Scientist: The target is a PUB domain-containing protein from Araneidae: MLDKQSLCRYMGDLISGNDSKVSRTAIETLLTIHRNILYNEKDVHFRAINPDNPNFNEKVWSVVPARMFMKKCGWVPAHNRIFFNSDEALVDIIEILLQYR

The starting binder is an antibody Fv: VH: EVQLVESGGGVVQPGRSLRLSCAASGFNSSYFYMHWVRQAPGRGLEWVAVISSDGSEKHYVDSVKGRFTISRDNSKNTLYLQMNSLRAEDTAVYFCASRLKRGVKLDEYWGQGTLVTVSS VL: DIQMTQSPSSLSASVGDRVTITCRASQSVNAKLNWYQQKPGKAPNLLIFAYELLYSGVPSRFSGSGSGTEFTLTISSLQPEDFAAYYCLQYFNYPWTFGQGTRLEIK

Co-folded model of the target and the binder:
Amino acid sequence: MLDKQSLCRYMGDLISGNDSKVSRTAIETLLTIHRNILYNEKDVHFRAINPDNPNFNEKVWSVVPARMFMKKCGWVPAHNRIFFNSDEALVDIIEILLQYR
Amino acid sequence: EVQLVESGGGVVQPGRSLRLSCAASGFNSSYFYMHWVRQAPGRGLEWVAVISSDGSEKHYVDSVKGRFTISRDNSKNTLYLQMNSLRAEDTAVYFCASRLKRGVKLDEYWGQGTLVTVSS
Amino acid sequence: DIQMTQSPSSLSASVGDRVTITCRASQSVNAKLNWYQQKPGKAPNLLIFAYELLYSGVPSRFSGSGSGTEFTLTISSLQPEDFAAYYCLQYFNYPWTFGQGTRLEIK
Repeated sequence: MLDKQSLCRYMGDLISGNDSKVSRTAIETLLTIHRNILYNEKDVHFRAINPDNPNFNEKVWSVVPARMFMKKCGWVPAHNRIFFNSDEALVDIIEILLQYR
Repeated sequence: EVQLVESGGGVVQPGRSLRLSCAASGFNSSYFYMHWVRQAPGRGLEWVAVISSDGSEKHYVDSVKGRFTISRDNSKNTLYLQMNSLRAEDTAVYFCASRLKRGVKLDEYWGQGTLVTVSS
Repeated sequence: DIQMTQSPSSLSASVGDRVTITCRASQSVNAKLNWYQQKPGKAPNLLIFAYELLYSGVPSRFSGSGSGTEFTLTISSLQPEDFAAYYCLQYFNYPWTFGQGTRLEIK
């Protein structure tokens, strides 16, 4: 079951602990990631991310509350990637991100 | 194919009772929240009531509290609305609705509606 | 209860026009807002959920946006089948509440 309280807490930490450009960029990137899964359910490409990708790392993974948010959403590491398969949580995740946008 | 079919509408006098049914087919409704929404002729939509999957949580719009009871029989895959002490302002088409989440897929289903007319 | 106020209450437009309909909430609804289309004698059809997410099968000319307590449904290029009534719904708190509706008519 998705821990919505922790997710909202991480979004609060993201906003309060970073300048607005950093927090907005992280939230918009997280929205893009999860909307792509929603709109492309059958394309598993959207469910895997290399956290060392420079663009993703700079915008999300190196920003501690944003990384913790993704982990709490159900992104699990395997090898050198993170994967998402918590389909039942996806709409709730997007709604939380939209709440803090 | 998912289908919701309402029945039990009709013409009744004020103060009388009516029981609406919503038969679900093509899915097991016992896993989902079920809603009643009504629409008076020529008017807008009004949410009426909701019941949780196990029946333990129920909510109503204030105008029907104490008069209407939402219930479900999961063994019959059927939703009910018991409407007591009916008033002229309860005249409406009554829809049942459910939102089904299958993986990332969100599906929302509505019945065709059943007309309730409360008139002397 | 959360009040939902739509504007305009009715609107005349031509095929090909860009149309916007606005819905304002009396308090925050935490992104939990739907848009519906309803044709006469039919049940409502979901267009948009979470104020911006397009429901499956809905044409991409429909879009939703919003911030805080103000939400907008946009039809980028009106088609003949789009002449209908439109409703917003907040699903954040019980009782759930619809806007009063907007009737979109052919000019």

Where do they meet?

Colleague: On a mostly helical target surface, around R35 to E41 and D87 to R101. Binder residues carry HC or LC for heavy or light chain, and unprefixed residues are the target's. Numbering is sequential along each chain. Every structure and binding outcome here is computed, not measured.

Scientist: Is binding preserved in the HC G103→N/LC Y91→I mutant?

Colleague: HC G103 grazes D87 and E88, while LC Y91 packs against E95 and hydrogen-bonds to it. No, predicted binding is greatly reduced, and no reliable pose emerges. Isoleucine lacks tyrosine's hydroxyl, a plausible cause, though either mutation could contribute.

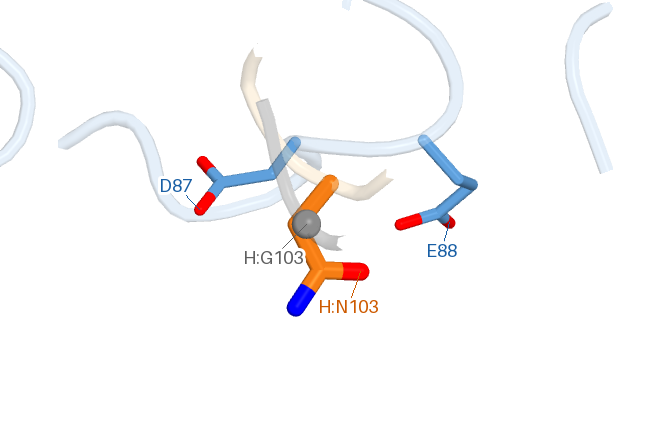
HC G103→N beside target D87 and E88, with the old side chain gray, the new one orange and target residues blue. In every panel, a dashed line is a polar contact in that particular model; the discussion ignores those that don't recur across predictions.

Scientist: True or false: LC L54→H/LC Y91→D and the starting design bind about equally?

Colleague: LC L54 hydrogen-bonds to Y39 through its backbone, and LC Y91 engages E95. False; the mutant is predicted to bind far worse. Its placement is uncertain, but an aspartate facing the negatively charged E95 would probably be repelled.

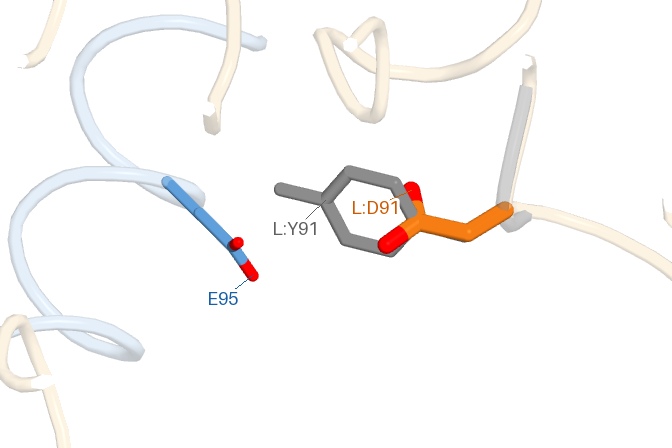
LC Y91→D near target E95, with the mutant laid onto the earlier design's pose.

Scientist: Up, down or flat after HC V104→F/LC E52→T?

Colleague: HC V104 rests against E41, D87 and L90. LC E52 forms salt bridges with R35 and R101 and touches L98. Predicted binding is sharply down, with no dependable pose. Threonine cannot balance those arginines' charges, and phenylalanine may be too bulky for valine's place.

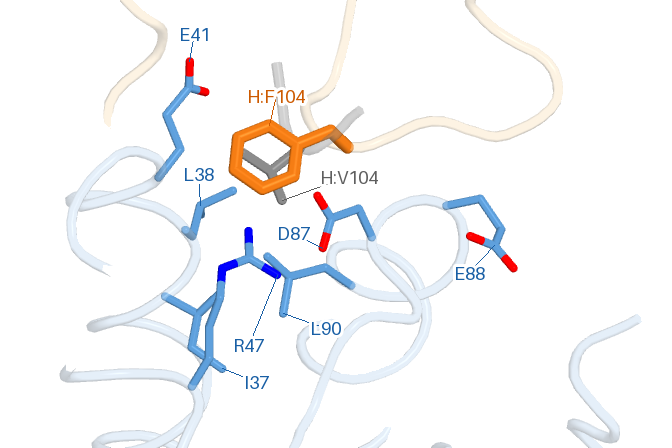
HC V104→F among target residues including E41, D87 and L90.

Scientist: Does HC K105→R/LC L54→P help or hurt?

Colleague: HC K105, in CDR-H3, only brushes E41, and LC L54, in CDR-L2, has its backbone bond to Y39. It helps predicted binding, and this becomes the working design. Arginine still just brushes E41, proline keeps the backbone bond, and LC L53 loses its packing against L38. These contacts don't explain the gain, though proline might steady the loop.

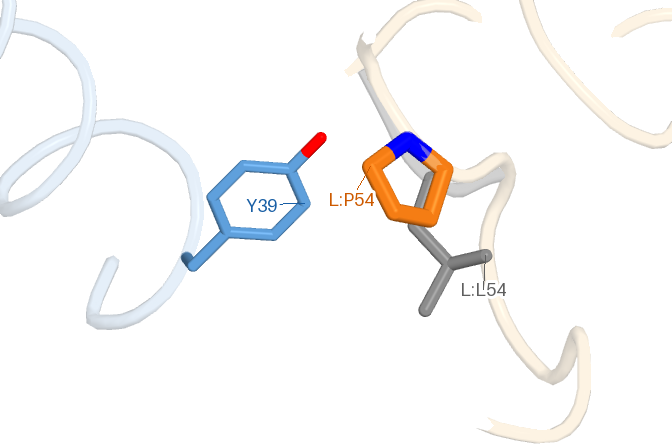
LC L54→P beside target Y39.

Scientist: Does binding survive LC F49→Y/LC Y91→I?

Colleague: LC F49, a framework residue, lies against V91, and LC Y91 hydrogen-bonds to E95. No, it is predicted to weaken greatly. The new tyrosine still meets V91, but isoleucine makes no lasting target contact. That points toward the lost E95 bond, without clearing the framework mutation.

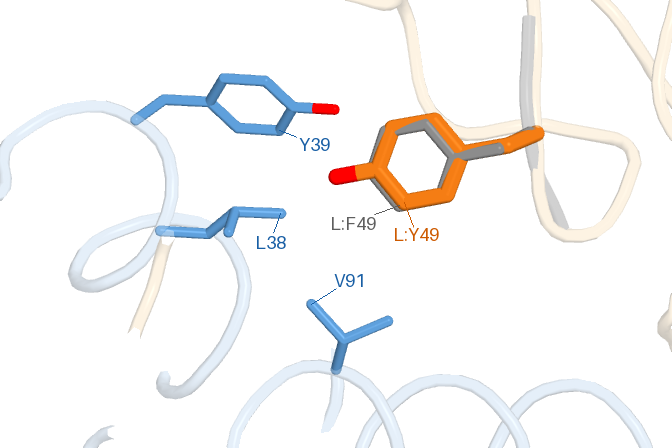
LC F49→Y with target L38, Y39 and V91.

Scientist: Suppose I claim LC F49→Y/LC A50→R binds about as well as the working design. True?

Colleague: LC F49 meets V91, and LC A50 lightly touches E95 and L98. False; computed binding is far worse, and no pose can be trusted. Arginine might seem suited to E95, but it may not fit where alanine sits. The added tyrosine hydroxyl also remains a suspect.

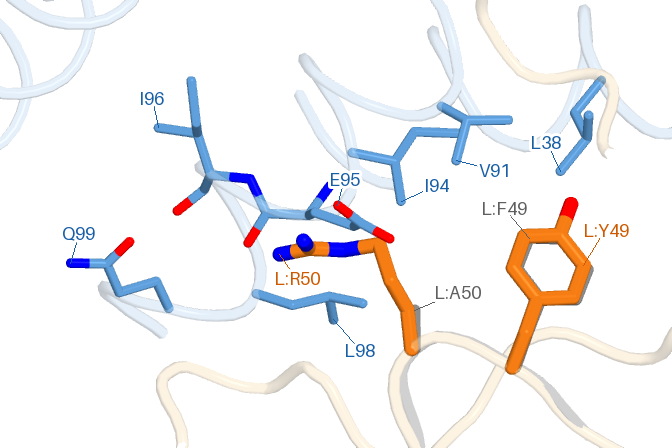
LC F49→Y/LC A50→R laid onto the earlier design's pose, near target V91, E95 and L98.

Scientist: Does binding rise, fall or hold with HC V104→L/LC F49→S?

Colleague: The valine contacts E41, D87 and L90, and the phenylalanine contacts V91. Predicted binding falls steeply, leaving the arrangement unresolved. Leucine could crowd CDR-H3 against the target, while serine removes an aromatic ring that may support the neighbouring loops.

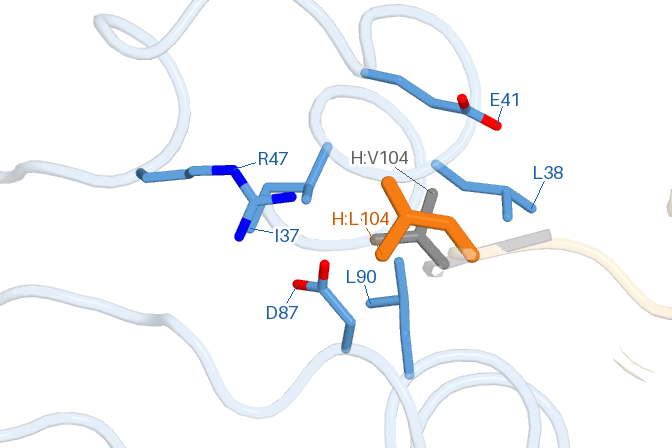
HC V104→L near target E41, D87 and L90.

Scientist: Is HC L100→S/HC V104→G a help or a hindrance?

Colleague: HC L100 has no persistent target contact, and HC V104 sits against E41, D87 and L90. It's a help in the predictions, and both mutations join the working design. Glycine makes a backbone-to-backbone hydrogen bond with D87. HC K101 gains packing against V91 and a salt bridge to E95, HC R105 gains a salt bridge to E41, and LC F49 loses its packing against V91. Removing the valine side chain may let CDR-H3 settle against this acidic patch, although serine could share the credit.

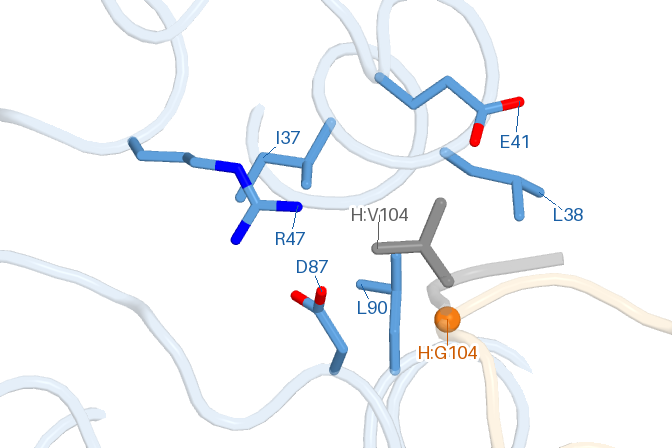
HC V104→G with target residues including E41, D87 and L90.

Scientist: Is binding retained with LC F49→M/LC Y51→S?

Colleague: LC F49 now only skims L38, Y39 and V91. LC Y51 lies against L98 and hydrogen-bonds to R101. No, modelled binding is much reduced. Methionine finds no stable contact, and serine scarcely reaches L98. LC N30 gains a hydrogen bond to Q99 and LC A50 packs against E95, but HC K101 loses its hold on V91 and E95, and HC G104 its bond to D87. Removing these rings seems to shift the wider interface.

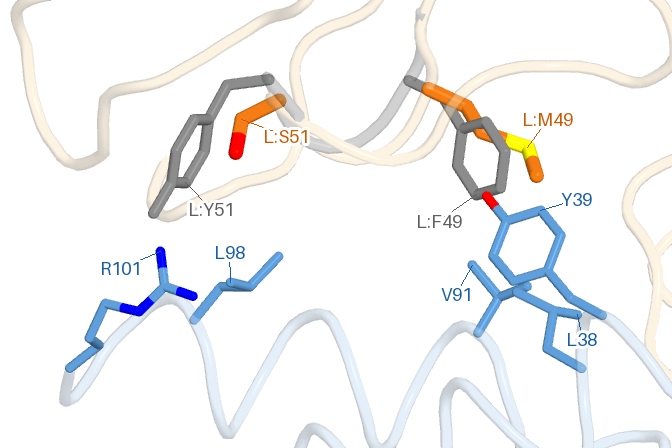
LC F49→M/LC Y51→S with target L38, Y39, V91, L98 and R101.

Scientist: True or false: HC G104→V/LC P54→L roughly matches the working design?

Colleague: The glycine and proline make backbone bonds to D87 and Y39, respectively. False; restoring the original residues is predicted to be far worse. Valine resumes its old packing and leucine keeps the Y39 bond. LC F49 regains V91 and LC L53 regains L38, but HC K101 loses V91 and E95, and HC R105 loses its E41 bridge. This suggests that the recovered packing is worth less than CDR-H3's charge pairing.

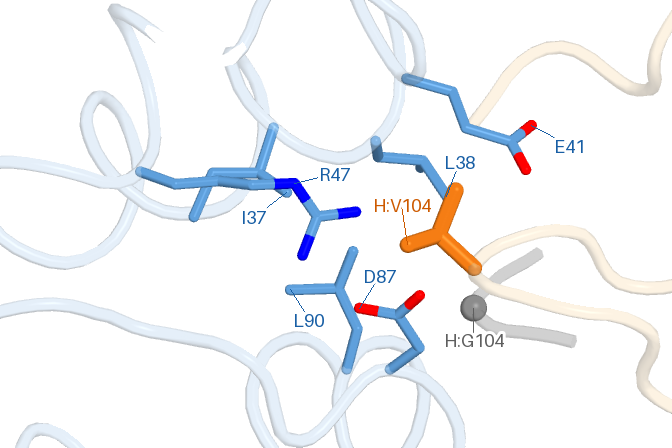
HC G104→V near target E41, D87 and L90.

Scientist: Up, down or flat for HC R102→H/LC N30→H?

Colleague: HC R102 grazes D87 and E88, and LC N30, in CDR-L1, rests on Q99. Down, by prediction. LC H30 keeps that packing and adds a hydrogen bond to Q99, but HC H102 has no consistent contact, and LC Y91 stops packing against E95. Losing positive charge near the acidic patch may outweigh the new bond.

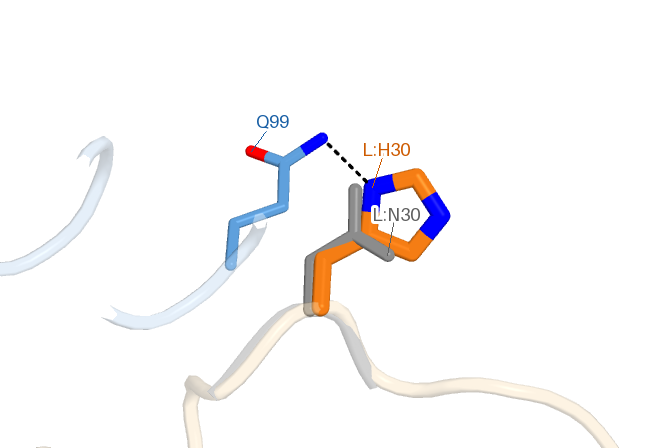
LC N30→H beside target Q99.

Scientist: Does LC L53→F/LC Y91→M help or hurt?

Colleague: LC L53 nestles against R35, I94 and L98, while LC Y91 packs and hydrogen-bonds with E95. It hurts predicted binding badly, and no convincing pose appears. Phenylalanine may overfill leucine's space, and methionine cannot replace the hydroxyl that bonds to E95.

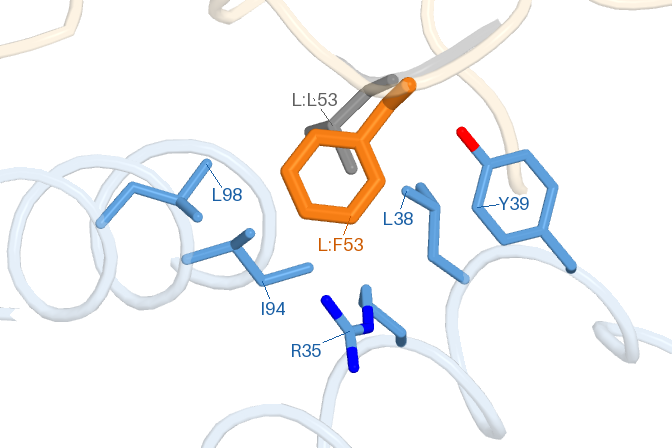
LC L53→F laid onto the earlier design's pose, near target R35, I94 and L98.

Scientist: Is binding preserved in HC K101→Y/HC L106→T?

Colleague: HC K101 lies along V91 and forms salt bridges with D92 and E95. HC L106 just reaches V91. No, expected binding is far lower. Tyrosine still packs against V91, as LC F49 now does, and threonine grazes it, but the lysine's bridges vanish and LC L53 loses its L98 packing. Lysine probably suits this spot by combining a nonpolar stem with a positive tip.

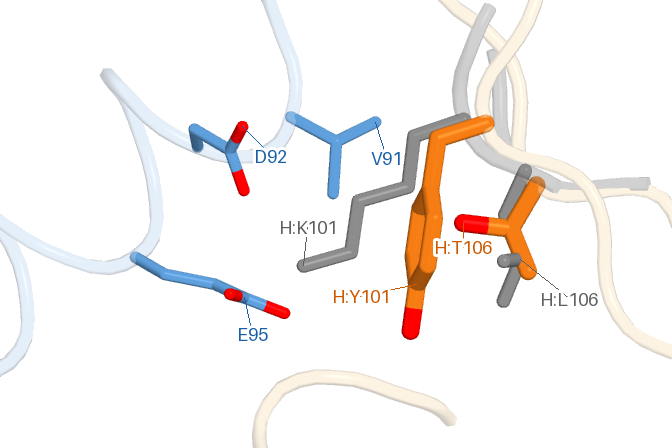
HC K101→Y/HC L106→T with target V91, D92 and E95.

Scientist: My claim is that HC R102→V/LC P54→I binds about like the working design. True or false?

Colleague: The arginine brushes D87 and E88, and the proline's backbone bonds to Y39. False; it is predicted to bind much worse. Valine has no sustained contact, while isoleucine keeps the Y39 bond. LC L53 trades L98 for L38, and LC F49 returns to V91. Proline's value may lie in loop shape, though the lost arginine charge could also matter.

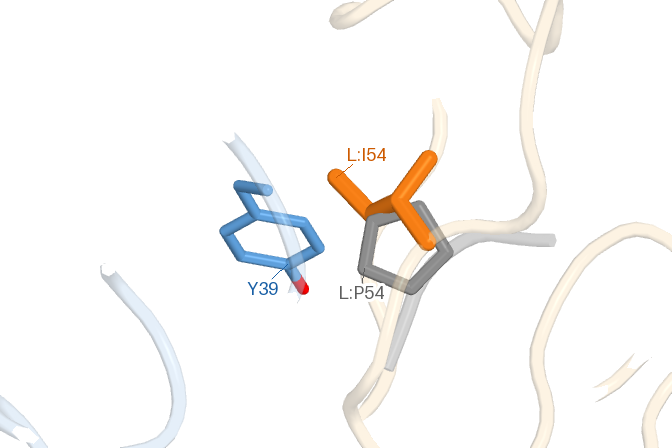
LC P54→I beside target Y39.

Scientist: Higher, lower or level after HC G103→R/LC N30→D?

Colleague: HC G103 lightly touches D87, and LC N30 rests on Q99. Predicted binding is about level, so the working design stays. Arginine only grazes D87, and aspartate keeps the Q99 packing while adding a hydrogen bond. Again, an extra bond to Q99 brings no evident net benefit.

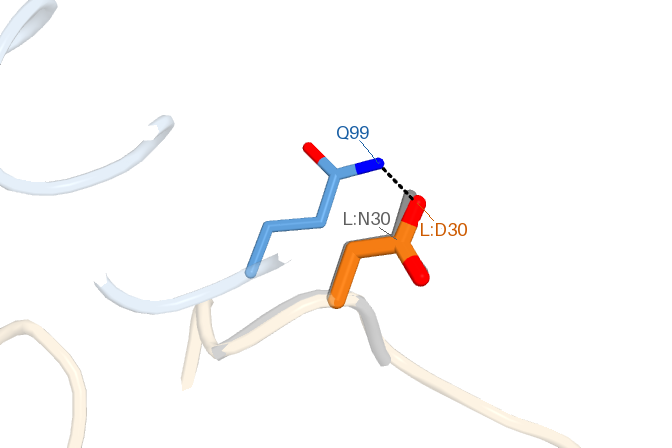
LC N30→D beside target Q99.

Scientist: Does HC G103→L/HC R105→I help or hurt?

Colleague: HC G103 skims D87, and HC R105 forms a salt bridge with E41. It hurts greatly in the predictions. Leucine brushes D87 and E88, and isoleucine touches E41 without pairing its charge. LC F49 regains V91, but HC K101 loses its E95 bridge and LC L53 its L98 packing. Weaker charge pairing is the likeliest explanation.

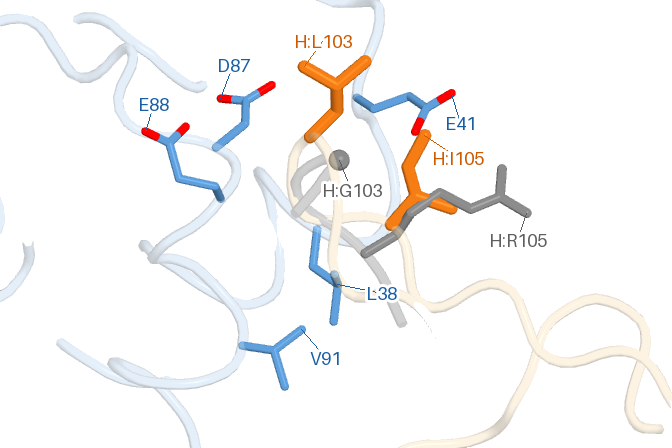
HC G103→L/HC R105→I near target E41, D87 and E88.

Scientist: Is binding maintained in HC S56→N/HC G103→F?

Colleague: HC S56, in CDR-H2, has no regular target contact, and HC G103 grazes D87. Predicted binding is maintained and improved, so both mutations are kept. Asparagine makes no lasting contact and phenylalanine hardly touches D87, but HC R102 gains a backbone-to-backbone hydrogen bond with E88. Phenylalanine may favor a loop shape that permits this bond, though neither mutation is tested alone.

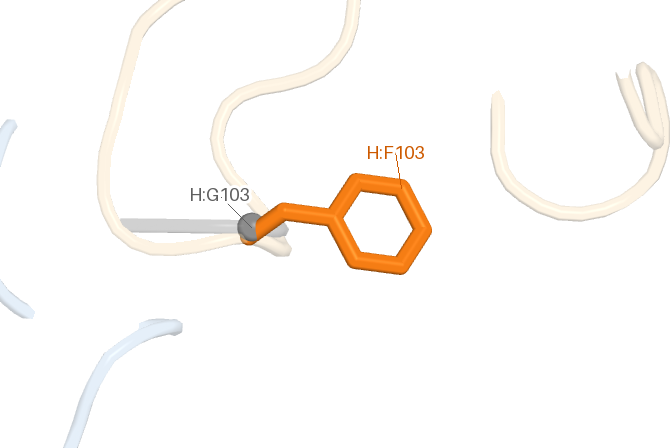
HC G103→F, with no target residue close enough to be drawn.

Scientist: Which design is best overall?

Colleague: That one, which is predicted to bind far better than the start and has a confidently modelled interface. It carries HC S56→N/HC L100→S/HC G103→F/HC V104→G/HC K105→R/LC L54→P.

Its sequence is: VH: EVQLVESGGGVVQPGRSLRLSCAASGFNSSYFYMHWVRQAPGRGLEWVAVISSDGNEKHYVDSVKGRFTISRDNSKNTLYLQMNSLRAEDTAVYFCASRSKRFGRLDEYWGQGTLVTVSS VL: DIQMTQSPSSLSASVGDRVTITCRASQSVNAKLNWYQQKPGKAPNLLIFAYELPYSGVPSRFSGSGSGTEFTLTISSLQPEDFAAYYCLQYFNYPWTFGQGTRLEIK

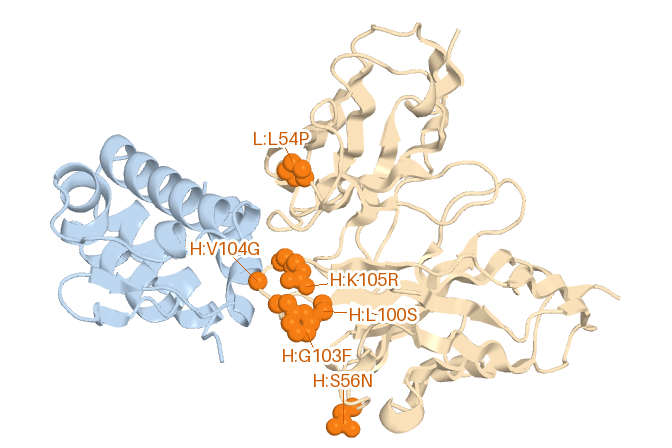
The whole final complex, with the target pale blue, the binder pale orange and side chains that differ from the start as orange spheres.

Scientist: So what does this target want from a binder?

Colleague: The predictions favor positive CDR-H3 side chains against its acidic patch. HC K101 pairs with D92 and E95 while lying on V91, despite the like charge of K4 nearby, and HC R105 pairs with E41. They also favor close backbone approach, with HC G104 bonding to D87 and HC R102 to E88. HC position 103 can accept bulk.

On the light chain, they favor keeping LC Y91's hydroxyl on E95, alongside LC K32's positive charge, and acidic LC E52 paired with R35 and R101. Aromatic LC Y51 and aliphatic LC L53 cover the nonpolar patch around L98, while LC P54 offers its backbone to Y39.

Because the mutations come in pairs, individual assignments remain inferences. Still, the predictions argue against removing those charges, replacing LC F49, LC Y51 or LC Y91, or adding bulk at HC position 104 or LC positions 50 and 53.